Client: The target is a Toprim domain-containing protein, or possibly one domain of it, with this sequence: MNILQQNIEFNKFLFDFINQLNSEYINGAIILVEGKKDTNALVSLGFIGKTIEYCNNNNLSKIELKTQVYDKIIILFDYDAEGRRLTRKVLLRLNKTSIIELKYRRNLSFMSNNSIKRIEELSNFNPYIVLTENFI

The starting design is a 63-residue minibinder: MEGLTQQQKNIAASIGYKVYKAMGGKPLSKEEKILLLEKVKDNPPDKAFEILQEMIELRKEAQ

Where does it sit?

Consultant: Its first helix lies across a mixed polar and hydrophobic surface, including the target's Asn19, Ser23, the stretch from Val43 to Ile48, Tyr128 and Phe135. Its third helix reaches target Tyr25, Ile26 and Ile48. All the structures and binding outcomes here are computed, and none is measured.

Client: What happens with Gln6→Tyr, Ala13→Tyr and Leu37→Glu together?

Consultant: Predicted affinity decreases, so the starting design remains the current lead. Tyr13 extends alanine's contact with target Tyr128 to Phe15, Phe135 and Ile136. However, Tyr6 only grazes target Asn126, where glutamine packed, and Glu37 loses leucine's contact with target Ile136. Binder Asn10 also leaves Tyr128. The losses may outweigh the gain, but no single substitution can be blamed.

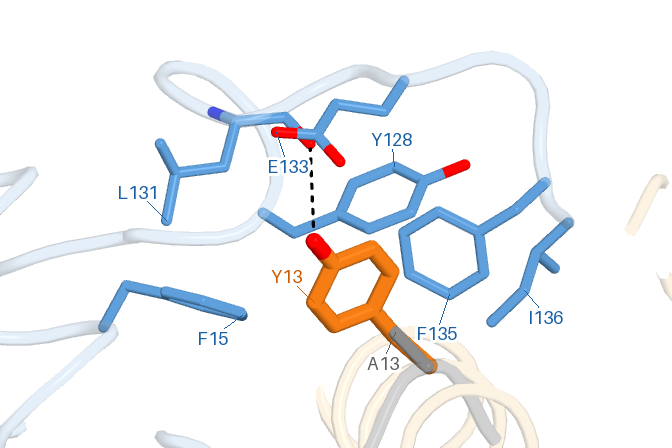
Ala13→Tyr near target Phe15, Tyr128, Phe135 and Ile136, with the old side chain gray, the new one orange and the target's residues blue. In every panel, a dashed line is a polar contact in that particular model; some don't hold up in repeat predictions, and the text doesn't count them.

Client: What about Ala12→Gln, Lys18→Arg and Leu36→Lys?

Consultant: This set is expected to reduce affinity. Lys18 hydrogen-bonds to the target's Asn19 backbone and Ser23 and packs against Asn22 and Ile26, whereas arginine only skims that area. Binder positions 12 and 36 hardly reach target Ile136 before or after. Binder Met1 and Gln6 also lose contacts, and Ile11 shifts from target Gly46 to Val43.

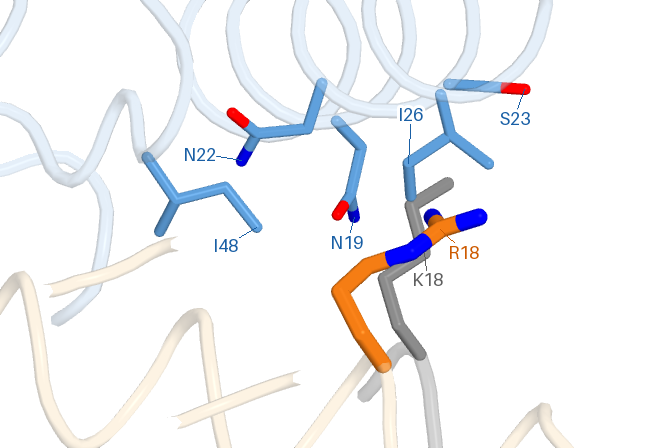
Lys18→Arg beside target Asn19, Asn22, Ser23 and Ile26.

Client: And Tyr20→Lys?

Consultant: Predicted affinity increases, making this the current lead. The tyrosine, in the first helix, packed against target Phe135, while lysine has no lasting contact. Binder Leu37 also lets go of target Ile136. The contacts don't explain the gain.

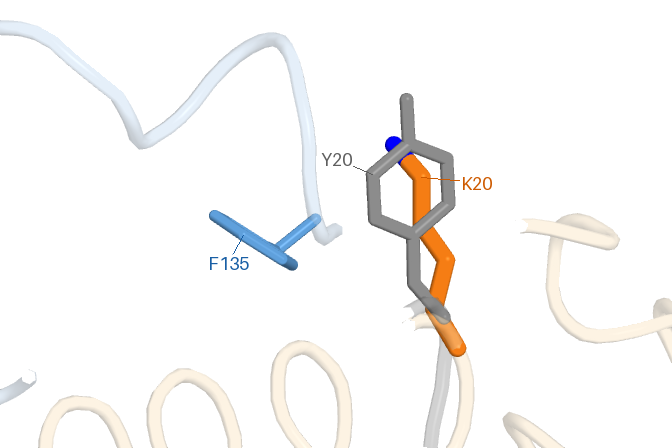
Tyr20→Lys near target Phe135.

Client: With Lys20 in place, what does Lys18→Arg do alone?

Consultant: Predicted affinity is essentially unchanged, and the lead keeps Lys18. Arginine gives up the hydrogen bonds to target Asn19 and Ser23 and merely rests against Ser23. Lysine's bonds may be worth little overall, and arginine need not have caused the earlier decrease.

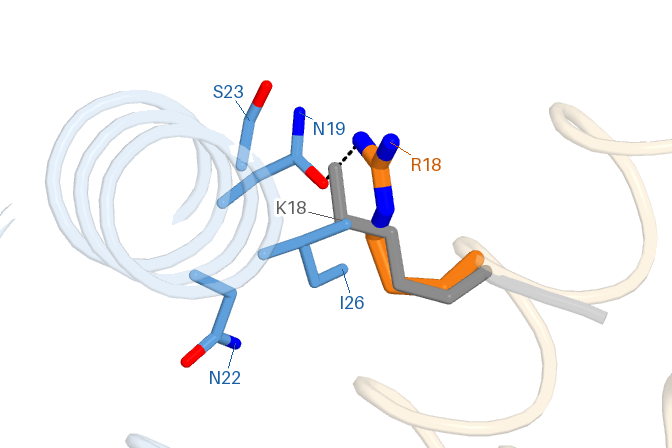
Lys18→Arg with target Asn19, Asn22, Ser23 and Ile26.

Client: How does Ala13→Gly fare?

Consultant: It is expected to reduce affinity sharply. Alanine's methyl group packs against target Tyr128, and with glycine the model finds no reliable binding arrangement. Glycine removes that group and favors helices much less, so it may unsettle the binder's main contact helix.

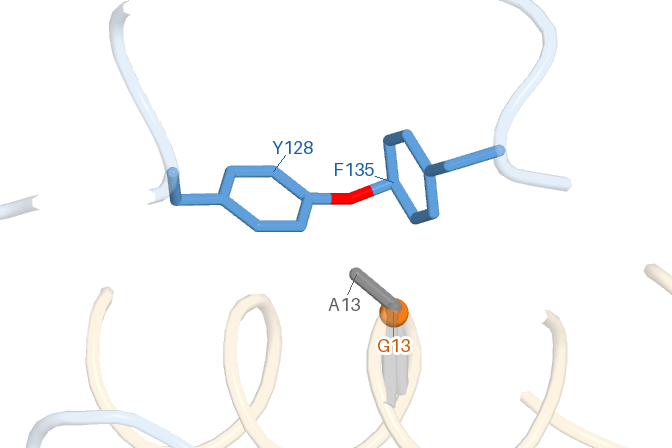
Ala13→Gly near target Tyr128 and Phe135.

Client: What about its neighbor, Ser14→Tyr?

Consultant: Predicted affinity decreases steeply, and the binder's placement becomes uncertain. Serine sits against target Gly46, hydrogen-bonding to its backbone and to Tyr128. A tyrosine ring probably cannot fit where the helix approaches the target so closely.

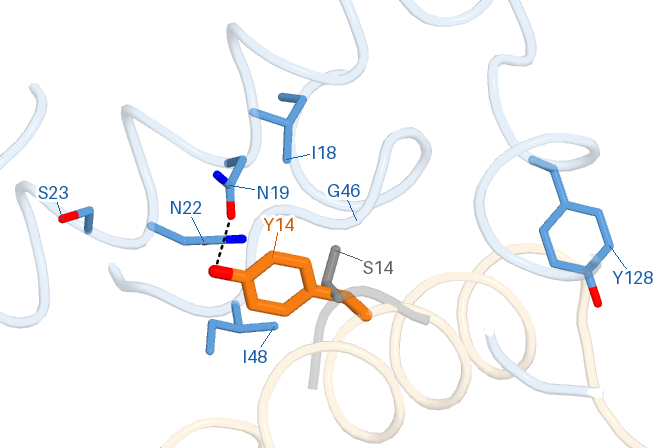
Ser14→Tyr among target Asn19, Asn22, Gly46 and Tyr128.

Client: What does Lys18→Gln give?

Consultant: It is expected to enhance affinity, and this design becomes the current lead. Glutamine keeps lysine's hydrogen bonds to the target's Asn19 backbone and Ser23, along with the packing on Ile26. Binder Lys21 gains a bond to Ser23 too. A shorter, neutral amide may suit this uncharged polar patch better than lysine or arginine, since it can bond without burying a charge.

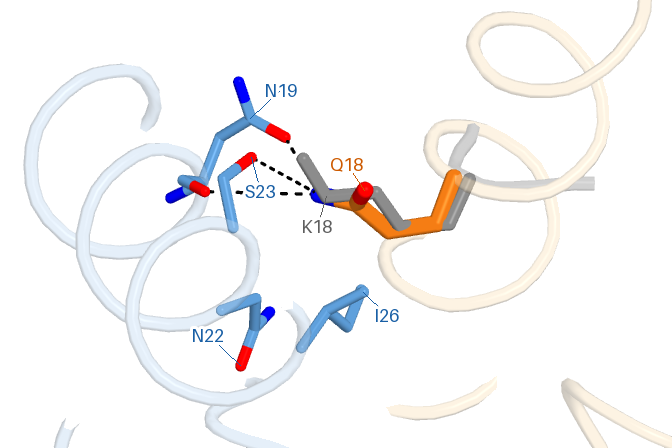
Lys18→Gln facing target Asn19, Ser23 and Ile26.

Client: How about Gln7→Lys, Tyr17→Phe and Lys21→Gln?

Consultant: Predicted affinity holds about level, so none is kept. Phe17 packs against target Phe15 and Asn19 as tyrosine did, suggesting the hydroxyl is dispensable. Lys7 retains target Ser44 but loses Val43, and binder positions 18 and 21 both lose their bonds to target Ser23. New contacts from binder Asn10 and Ser14 to target Tyr128 may compensate.

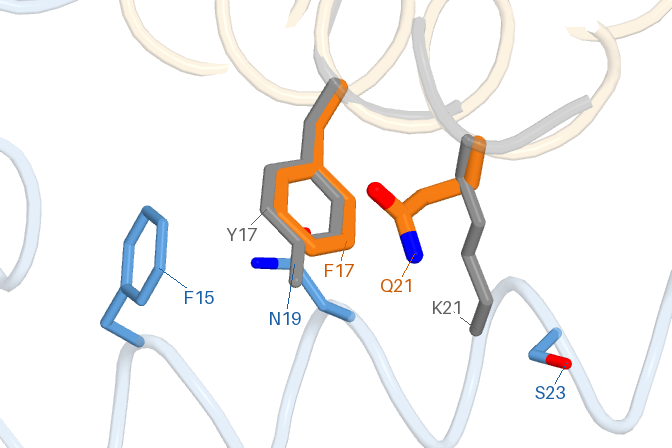
Tyr17→Phe and Lys21→Gln near target Phe15, Asn19 and Ser23.

Client: And Ala13→Trp?

Consultant: No real change in affinity is expected, and alanine stays. In the current lead it only brushes target Tyr128 and Phe135. Tryptophan packs against target Phe15, Tyr128 and Leu131, and binder Phe49 gains a backbone hydrogen bond with target Ile48. There seems to be room for a large ring, but filling it brings no predicted benefit.

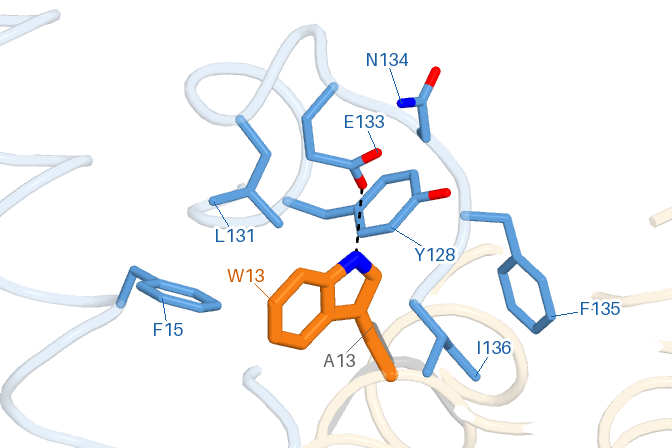
Ala13→Trp beside target Phe15, Tyr128 and Leu131.

Client: What of Ala13→Met, Tyr17→Ala and Leu37→Val?

Consultant: Again predicted affinity hardly moves, and the lead stands. Met13 spreads across target Phe15, Tyr128, Leu131, Phe135 and Ile136, while Ala17 gives up tyrosine's packing on Phe15 and Asn19. Binder position 37 has no stable contact either way, and binder Asp46 loses its backbone bond to target Lys50. Methionine may be making up for the missing ring.

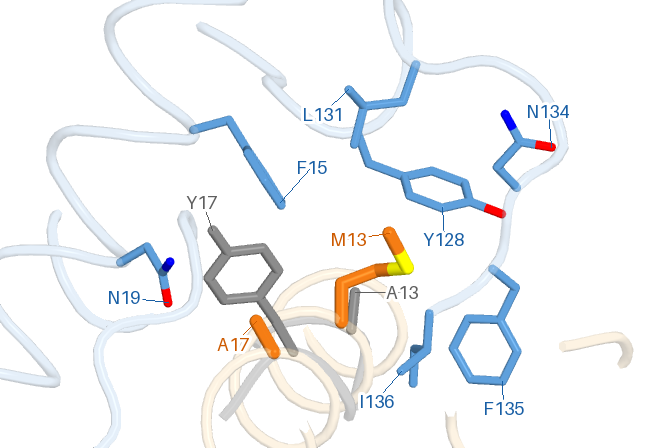
Ala13→Met and Tyr17→Ala near target Phe15, Asn19, Tyr128 and Phe135.

Client: What does Asn10→Gln do?

Consultant: The substitution is expected to reduce affinity. Asparagine hydrogen-bonds to the backbone of target Ser44 and packs against Leu45. Glutamine, one methylene longer, keeps Leu45 but touches target Pro127 and bonds to Asn126 instead. The Ser44 bond appears to be the more valuable, and asparagine has the length to make it.

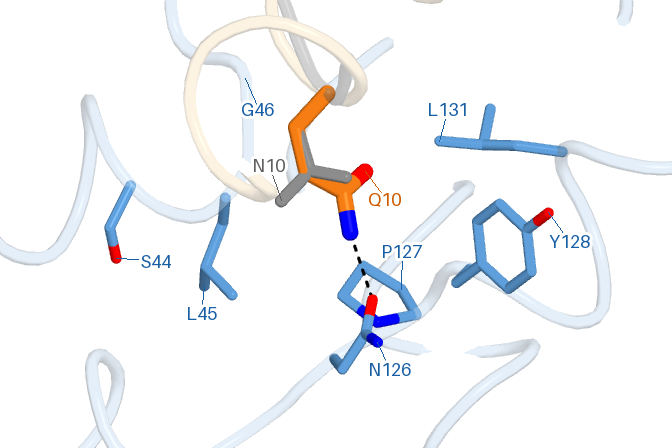
Asn10→Gln between target Ser44, Leu45, Asn126 and Pro127.

Client: And Gly16→Ala, Phe49→Leu and Arg59→Met?

Consultant: Together they are expected to enhance affinity, and all three enter the current lead. Ala16 packs against target Phe135, which glycine scarcely reached, and may also steady the first helix. In the third helix, Leu49 keeps phenylalanine's contact with target Tyr25 and adds Ile48, which binder Ile11 now touches as well. Position 59 stays off the target. Binder Asp46 loses its bond to target Lys50, and binder Leu52 eases away from target Ile26. Better hydrophobic fit is a plausible cause, though the credit can't be divided.

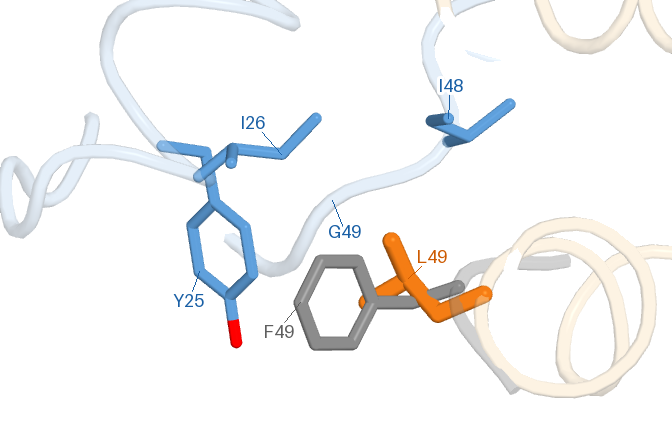
Phe49→Leu beside target Tyr25, Ile26 and Ile48.

Client: What comes of Gln7→Met, Lys9→Ala and Ala13→Thr?

Consultant: Predicted affinity stays much the same, so they are set aside. Met7 lies against target Val43 and Ser44, just as glutamine did. Ala9 loses lysine's packing on target Tyr128, while Thr13 reaches that ring, which Ala13 no longer does. Binder Leu37 picks up target Phe135. These look like roughly even trades.

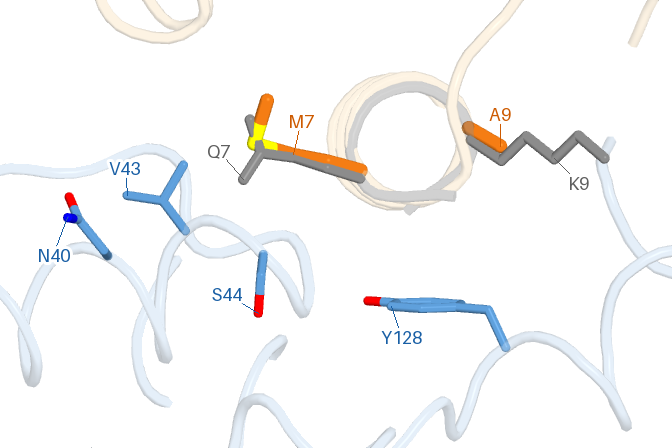
Gln7→Met and Lys9→Ala near target Val43, Ser44 and Tyr128.

Client: What about Ala13→Tyr by itself?

Consultant: Affinity is expected to be about the same, and the lead keeps alanine. Tyrosine adds packing on target Tyr128, Leu131 and Phe135 where alanine has no consistent contact. As with tryptophan, more contact brings no predicted gain. This hints that the first design's decrease came from the substitutions at binder positions 6 or 37, although the background differs.

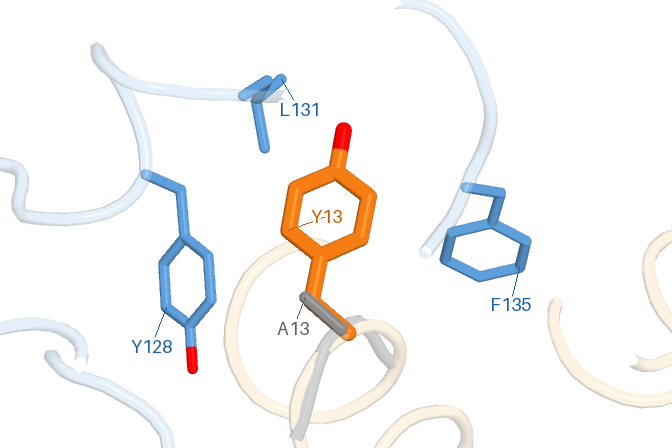
Ala13→Tyr beside target Tyr128, Leu131 and Phe135.

Client: How does Ile11→Met compare?

Consultant: Predicted affinity decreases. Both side chains pack against target Gly46 and Ile48, and the only contact lost is between binder Gln7 and target Val43. The contacts explain little here, but branched isoleucine may fit this loop more snugly than flexible methionine.

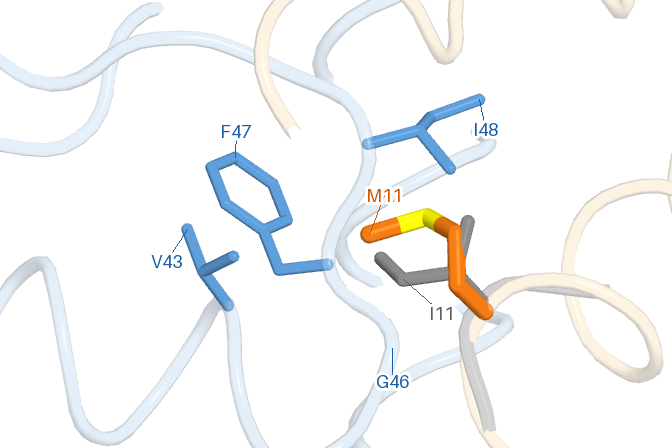
Ile11→Met against target Val43, Gly46 and Ile48.

Client: And Gln6→Tyr, Asn10→Trp and Lys33→Tyr?

Consultant: A large reduction in affinity is expected, with no dependable model of the complex. Each replaces a hydrogen-bonding residue: Gln6 bonds to target Asn126, Asn10 to the Ser44 backbone, and Lys33, in the second helix, to the Phe135 backbone. Bulky rings could break those bonds and crowd the interface. Trp10 is a suspect, given that even glutamine fares worse there, but its effect isn't isolated.

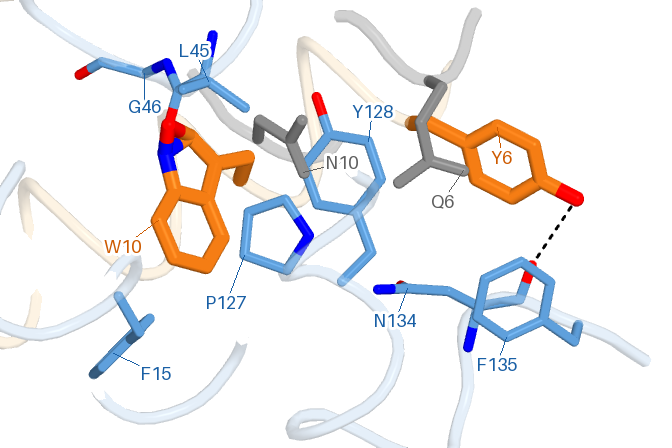
Asn10→Trp and Gln6→Tyr near target Leu45, Pro127 and Tyr128.

Client: What about Leu52→Glu?

Consultant: Predicted affinity decreases greatly, and the model cannot place the binder with confidence. This third-helix leucine makes only glancing contact with target Ile26 and Ile48, so lost packing is unlikely to be the whole explanation. A negative charge may be costly beside those hydrophobic residues, or may disturb the binder's own fold.

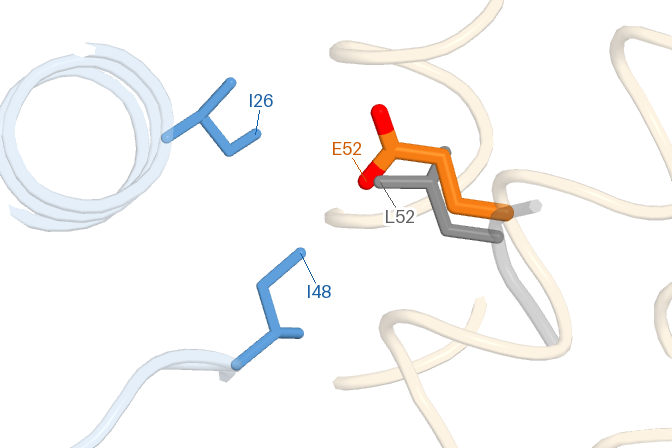
Leu52→Glu near target Ile26 and Ile48.

Client: Which design is best overall?

Consultant: The current lead, carrying Gly16→Ala, Lys18→Gln, Tyr20→Lys, Phe49→Leu and Arg59→Met. Its predicted affinity is far higher than the starting design's, and its interface is modelled with confidence.

Its sequence is: MEGLTQQQKNIAASIAYQVKKAMGGKPLSKEEKILLLEKVKDNPPDKALEILQEMIELMKEAQ

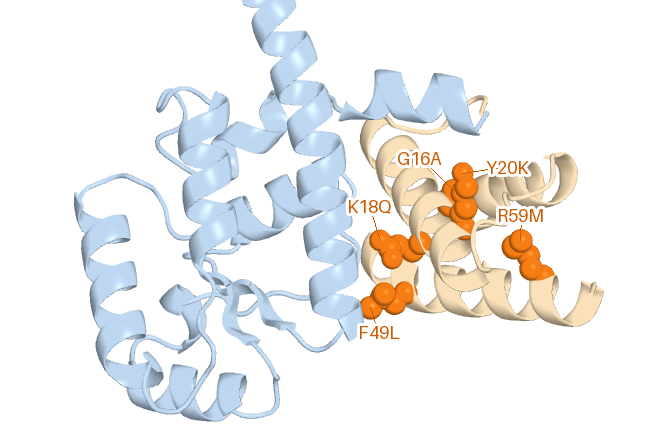
The whole final complex, with the target pale blue, the binder pale orange and the side chains that differ from the start as orange spheres.

Client: So what does this target want from a binder?

Consultant: The predictions favor a first helix with closely fitted side chains: Asn10 bonding to the target's Ser44 backbone, branched Ile11 on Gly46 and Ile48, small Ser14 against Gly46, and neutral Gln18 bonding to Asn19 and Ser23. They also favor lysine over tyrosine at binder position 20. As a group with Met59, they favor Ala16 against target Phe135 and Leu49 against target Tyr25 and Ile48.

Binder position 13 accepts side chains from alanine to tryptophan, with no predicted reward for bulk, and positions 7 and 17 appear flexible within the combinations tried. The predictions argue against glycine at 13, a large ring at 14, a longer side chain at 10, methionine at 11, and replacing the hydrogen-bonding residues at 6, 10 and 33 with aromatics all at once. They also favor keeping leucine at 52, with no negative charge beside the target's Ile26 and Ile48.